The target is a mobilization protein from an unclassified Bradyrhizobium, or possibly one domain of it.

Target sequence: MDTTETKPKRIKRTPEQRLTALAAETARVEAEIQARDEREAKVVGAVVIRWAYDSPANAKQLVSIIDNDGLPDVDLRRVTDLLGRLHIFSMRQDPVPPTETEHS

Starting antibody Fv, with heavy and light chains each numbered sequentially: VH: QVQLVQSGAEVKKPGSSVKVSCKASGYTFTDRPINWVRQAPGQGLEWMGEINPESGNTYYNEKFKAKATITADKSTSTAYMELSSLRSEDTAVYYCARLGNYDRFEMDYWGQGTTVTVSS VL: DIQMTQSPSSLSASVGDRVTITCRASQDISKYVNWYQQKPGKAPKLLIYYARLLQSGVPSRFSGSGSGTDFTFTISSLQPEDIATYFCQQDYSYLPTFGGGTKVEIK

All structures, and all judgements of whether binding rises, falls or holds, are computed rather than measured.

## Mutant 1

Mutating heavy Gly56 to Asn (CDR-H2) and heavy Arg104 to Tyr (CDR-H3) gives a large predicted loss, with no reliable pose. Gly56 only grazes target Glu102, whereas Arg104 lies against target Thr80 and Asp81 and forms a salt bridge with the latter. Tyrosine cannot supply that charge, which is the likelier cause. The starting design remains the current lead.

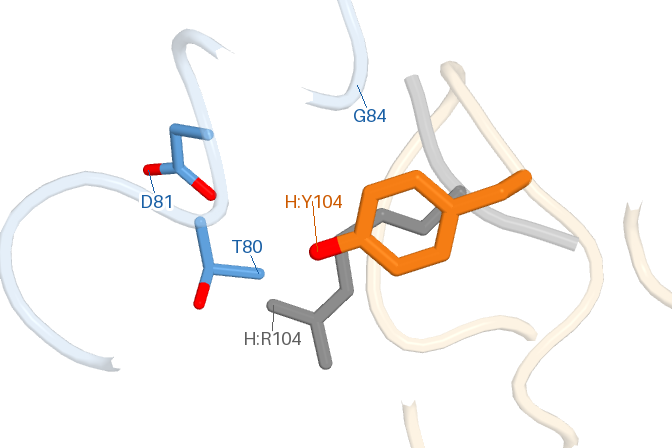
Heavy Arg104 to Tyr beside target Thr80, Asp81 and Gly84, with the old side chain gray, the new one orange and the target blue. Each close-up shows one of several predicted models, with close polar atoms joined by dashes; a bond that most other predictions lack is treated as absent in the text.

## Mutant 2

With light Tyr32 to Leu (CDR-L1), Leu53 to Glu (CDR-L2) and Tyr94 to Leu (CDR-L3), predicted binding is sharply reduced and the pose becomes uncertain. Leucine cannot reproduce the hydrogen bond from Tyr32 to the backbone of target Leu83, while Tyr94 has little contact to lose. Leu53 rests on target Asp73, Leu76 and Arg77, where glutamate could repel the aspartate and cover the leucine poorly.

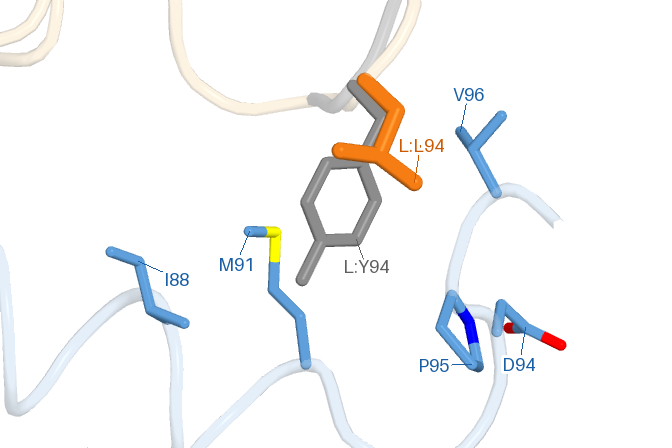
Light Tyr94 to Leu, overlaid on the earlier pose, near target Ile88, Met91 and Val96.

## Mutant 3

Heavy Gly56 to Ser with light Ser30 to Asn (CDR-L1) is expected to hurt. Ser30 hydrogen-bonds to target Asp67, and the longer asparagine may not fit that geometry. The heavy loop may also need glycine's flexibility, but without a dependable pose both ideas are tentative.

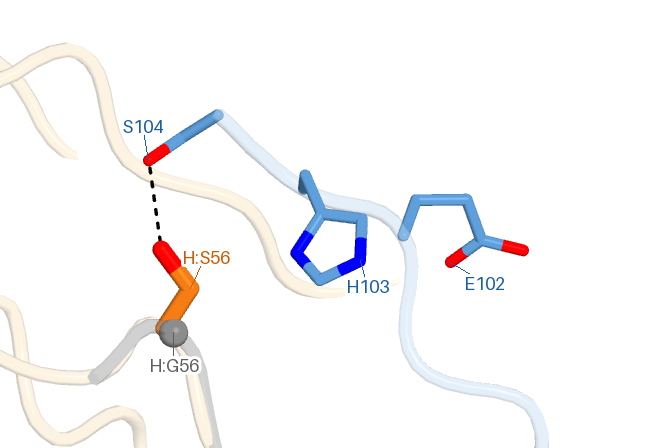
Heavy Gly56 to Ser beside target Glu102, His103 and Ser104.

## Mutant 4

Combining heavy Asn57 to Asp and Thr58 to Asn (CDR-H2) with heavy Asp103 to Val (CDR-H3) yields a weaker predicted binder that cannot be placed confidently. The first two positions make little or no target contact. Asp103 forms a salt bridge with target Arg85 while sitting close to the like charge of target Asp81. Valine removes both effects, so the attraction may be worth more than the repulsion costs.

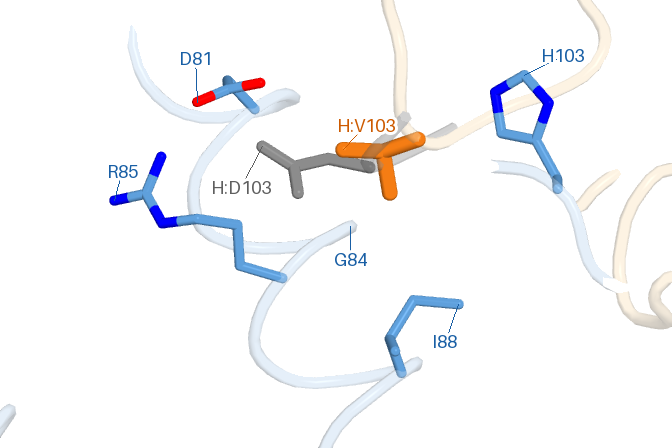
Heavy Asp103 to Val among target Asp81, Gly84, Arg85 and Ile88.

## Mutant 5

When heavy Gly56 to Arg joins light Tyr32 to Thr and light Leu54 to Tyr (CDR-L2), the modelled interface deteriorates severely, leaving no clear pose. Threonine is probably too short to replace the Tyr32 ring against target His87. Leu54 bonds to target Arg77 through its backbone, which tyrosine could in principle preserve. Replacing Gly56 may again contribute.

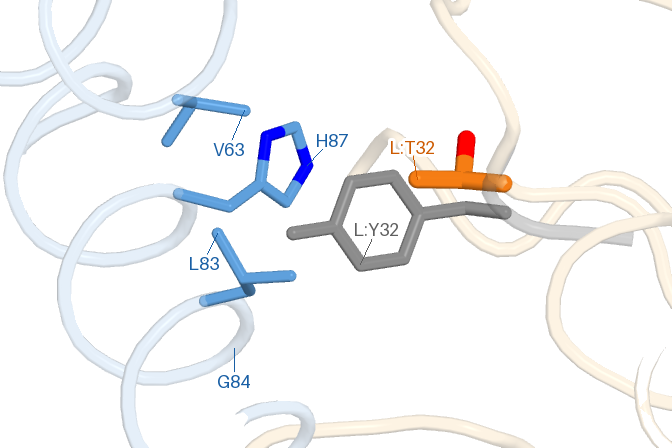
Light Tyr32 to Thr with target Val63, Leu83, Gly84 and His87.

## Mutant 6

Light Ser30 to Tyr with light Leu53 to Asn is expected to be a much weaker binder, and its placement is unresolved. A bulky ring replaces the small hydrogen-bond donor beside target Asp67, and a polar amide replaces the hydrocarbon against target Leu76. Either could account for the loss.

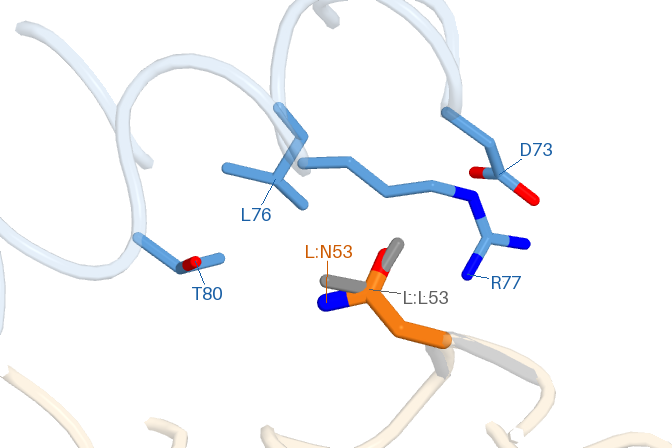
Light Leu53 to Asn, superposed on the earlier pose, with target Asp73, Leu76, Arg77 and Thr80.

## Mutant 7

With light Lys31 to Arg and Tyr32 to Phe, both in CDR-L1, the modelled interface improves. Arg31, like lysine, lies against target Asp67 and hydrogen-bonds to its backbone. Phe32 stays on target His87 but gives up the bond to the Leu83 backbone, so that bond appears dispensable. No new contact explains the gain. This mutant becomes the current lead.

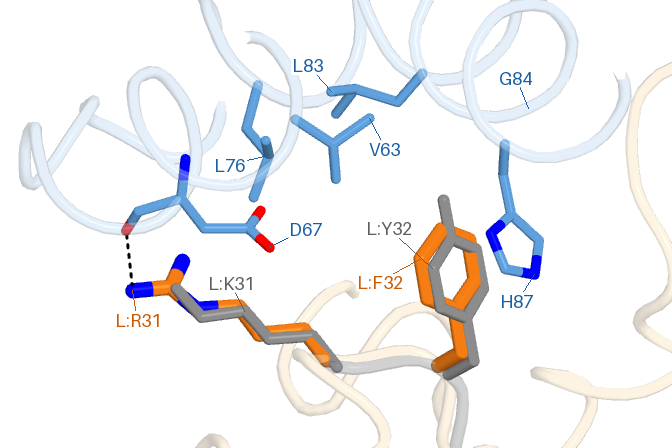
Light Tyr32 to Phe and Lys31 to Arg, with target Val63, Asp67, Leu83 and His87.

## Mutant 8

Heavy Asp103 to Glu, light Arg52 to Lys (CDR-L2) and light Pro96 to Phe (CDR-L3) together bring a predicted gain. Glu103 retains the salt bridge with target Arg85, still near Asp81. Lys52 keeps the salt bridge with target Asp73 and the contact with Leu76, but loses a hydrogen bond to the Leu71 backbone. Neither residue at light 96 steadily touches the target.

The pose shifts, and light Tyr92 replaces light Tyr94 against target Met91. The benefit may lie in this reseating with both charge pairs intact. All three mutations enter the current lead.

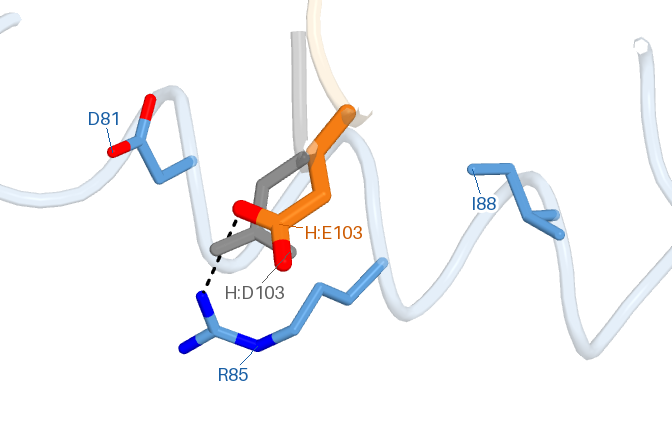
Heavy Asp103 to Glu beside target Asp81, Arg85 and Ile88.

## Mutant 9

Heavy Ser55 to Asn (CDR-H2) with heavy Gly100 to His (CDR-H3) is expected to help. Position 55 loses a faint contact with target Glu100, and His100 brushes target Asp81 where glycine made no steady contact. These differences explain little, although the pose moves again and altered loop shape may matter. Both mutations are carried forward in the current lead.

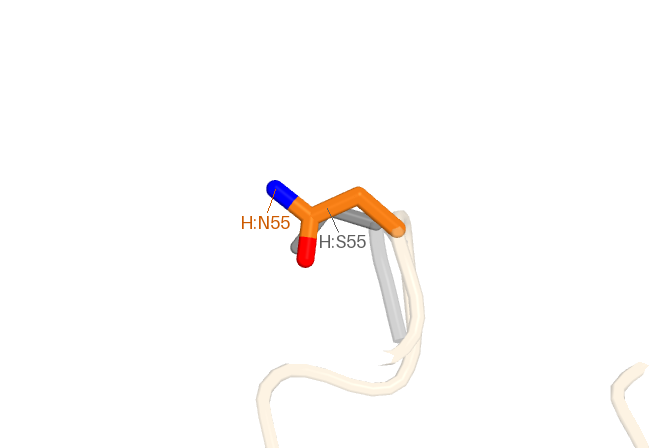
Heavy Ser55 to Asn, with the old binder laid onto the new pose and no target residue near enough to draw.

## Mutant 10

Light Arg31 to Ser, Tyr50 to His (CDR-L2) and Leu54 to Tyr produce a large predicted loss. Ser31 still touches target Asp67 but lacks the bond to its backbone. His50 keeps tyrosine's hydrogen bond to Asp67 and its contacts with target Leu76 and Leu83, and position 54 only skims target Arg77 before and after.

In the shifted pose, light Phe32 reaches target Val63 and light Lys52 bonds to the target Leu71 backbone, without compensating. Losing arginine's bond and charge is a plausible cause, though the smaller ring at 50 may also fit less well.

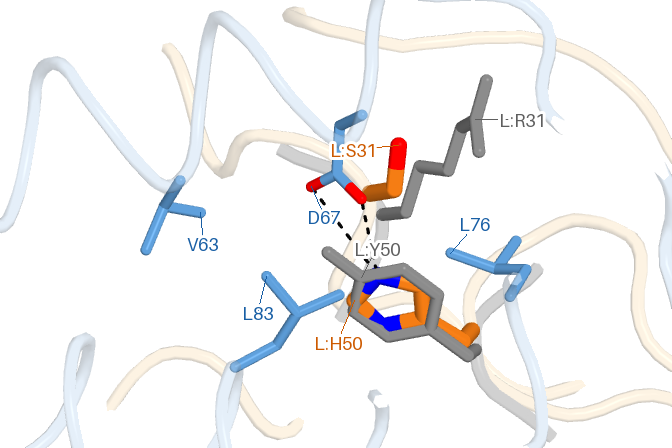
Light Tyr50 to His and Arg31 to Ser, with target Val63, Asp67, Leu76 and Leu83.

## Mutant 11

Pairing light Phe32 to Val with light Leu53 to Trp greatly reduces predicted binding, and no trustworthy pose emerges. Valine may fall short of target His87, while tryptophan may crowd the space leucine fills between target Asp73, Leu76 and Arg77. Hydrophobicity alone seems insufficient for this pair of sites.

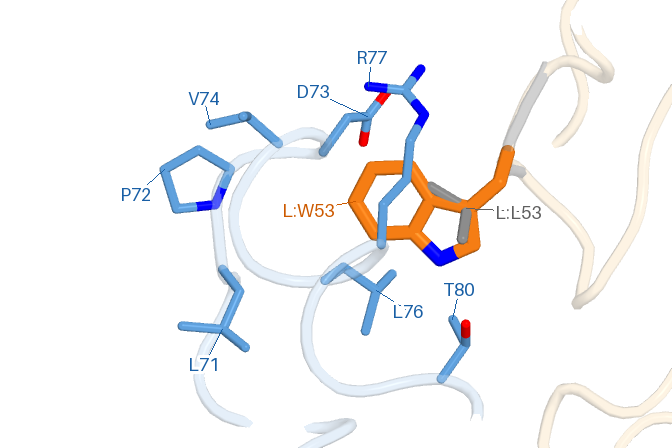
Light Leu53 to Trp, set onto the earlier pose, near target Asp73, Leu76, Arg77 and Thr80.

## Mutant 12

For light Arg31 to Glu, Leu53 to Ile and Tyr92 to Phe (CDR-L3), the modelled interface deteriorates markedly and the pose is in doubt. Charge reversal beside target Asp67 is the obvious suspect, though isoleucine's branching could disturb the fit at 53. Tyr92 bonds to target His87 through its backbone and rests on His87 and Met91, roles phenylalanine could plausibly keep.

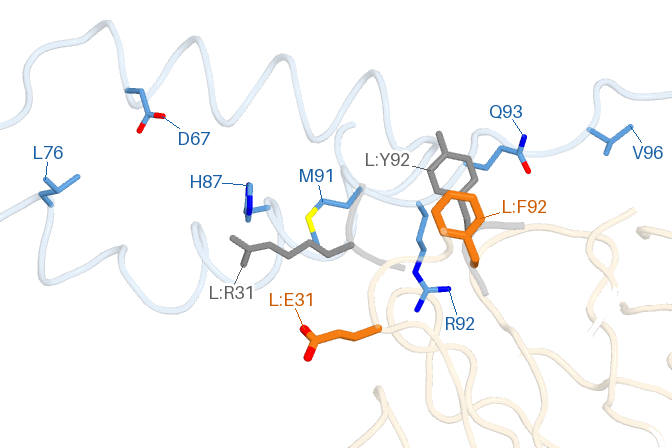
Light Tyr92 to Phe and Arg31 to Glu, with target Asp67, His87 and Met91.

## Mutant 13

Light Phe32 to Trp with light Lys52 to Arg leaves predicted binding essentially unchanged. The larger ring extends from target His87 to Leu83 and Gly84, and light Ser30 regains its hydrogen bond to target Asp67. Arg52 meets target Asp73 and Leu76 as lysine does, suggesting that either positive residue serves. The extra contacts bring no net benefit, and the current lead stands.

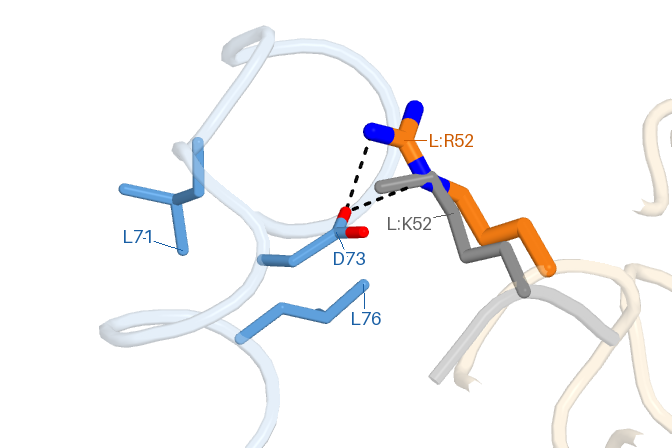
Light Lys52 to Arg beside target Leu71, Asp73 and Leu76.

## Mutant 14

Heavy Glu103 to Lys, light Arg31 to His and light Tyr50 to Phe are together expected to hurt badly, with no convincing pose. Lysine might suit target Asp81, but it would face the like charge of Arg85. Histidine is shorter than arginine and mostly neutral, and phenylalanine lacks the hydroxyl that bonds to target Asp67. Several polar anchors are thus probably compromised at once.

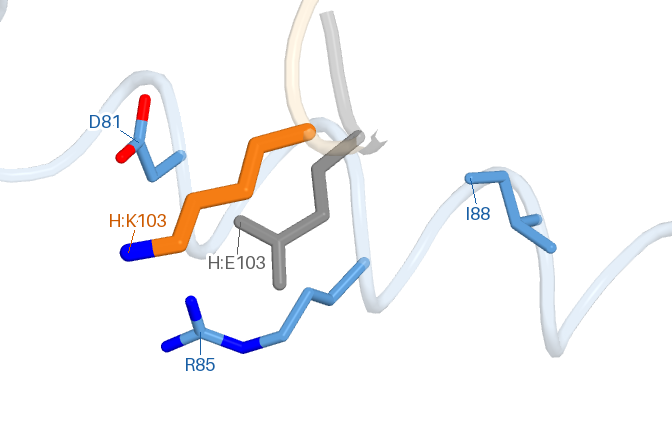
Heavy Glu103 to Lys, mapped onto the earlier pose, with target Asp81, Arg85 and Ile88.

## Mutant 15

Heavy Phe105 to Tyr (CDR-H3) plus light Leu53 to Tyr gives a far weaker predicted binder of uncertain placement. Phe105 lies on target Ile88, a nonpolar surface with little to offer a hydroxyl. At light 53, a large ring may again be too bulky for the site around target Leu76.

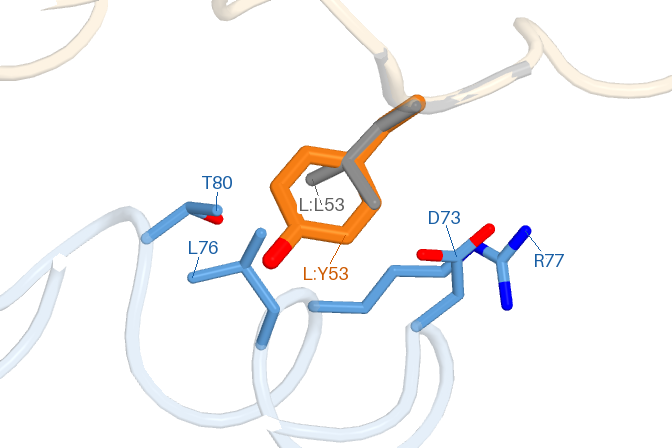
Light Leu53 to Tyr, overlaid on the earlier pose, among target Asp73, Leu76, Arg77 and Thr80.

## Mutant 16

After heavy Tyr59 to Asn (CDR-H2), light Phe32 to Leu and light Tyr92 to Leu, predicted binding is about the same. The pose shifts, and position 59 trades contact with target Glu100 for a faint touch on Pro98. Leu32 keeps target His87, while Leu92 loses it, backbone bond included, but retains Met91.

Both leucines and heavy Phe105 now reach target Arg92, and light Tyr50 hydrogen-bonds to His87, perhaps offsetting the losses. Light 32 therefore need not be aromatic in this setting. The current lead is kept.

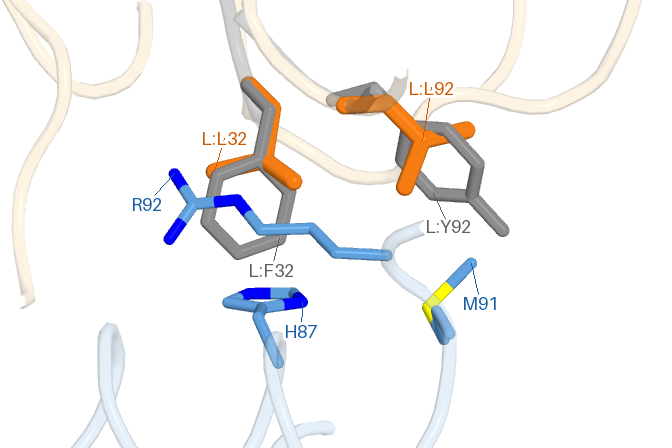
Light Tyr92 to Leu and Phe32 to Leu, with the old binder laid onto the new pose, near target His87, Met91 and Arg92.

## The resulting design

Mutant 9 is the best overall, expected to be a much stronger binder than the start, with a moderately confident modelled interface. It carries heavy Asn55, His100 and Glu103, and light Arg31, Phe32, Lys52 and Phe96.

Final sequence: VH: QVQLVQSGAEVKKPGSSVKVSCKASGYTFTDRPINWVRQAPGQGLEWMGEINPENGNTYYNEKFKAKATITADKSTSTAYMELSSLRSEDTAVYYCARLHNYERFEMDYWGQGTTVTVSS VL: DIQMTQSPSSLSASVGDRVTITCRASQDISRFVNWYQQKPGKAPKLLIYYAKLLQSGVPSRFSGSGSGTDFTFTISSLQPEDIATYFCQQDYSYLFTFGGGTKVEIK

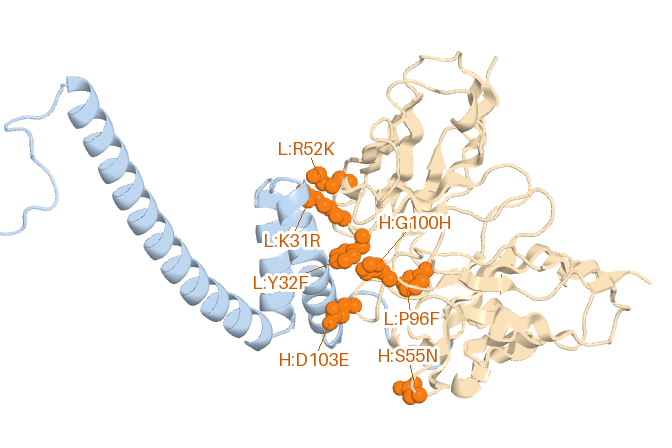
The final complex, with the target pale blue, the binder pale orange and side chains that differ from the start as orange spheres.

## What the target asks of a binder

No mutation was tested alone, so each preference is an inference. The predictions favor complementary charges along the target's helical surface: heavy Arg104 at target Asp81 and Thr80, an acid at heavy 103 facing Arg85, and lysine or arginine at light 52 facing Asp73. Target Asp67 is best served by light Arg31 and Tyr50, whose ring also covers Leu76 and Leu83.

For packing, they favor light Leu53 against target Leu76 and heavy Phe105 against Ile88. Every mutant replacing Leu53, even with isoleucine, shows a large predicted loss. Light 32 and 92, around target His87 and Met91, are more adaptable, with Phe and Tyr in the best design and other sizeable hydrophobic residues tolerated in some combinations.

The predictions argue against removing or reversing the paired charges, placing short branched residues at light 32 and, more tentatively, replacing heavy Gly56 or light Ser30. The modelled gains come from mutants that conserve the charge pairs while also making conservative swaps or changing loop residues with little direct contact.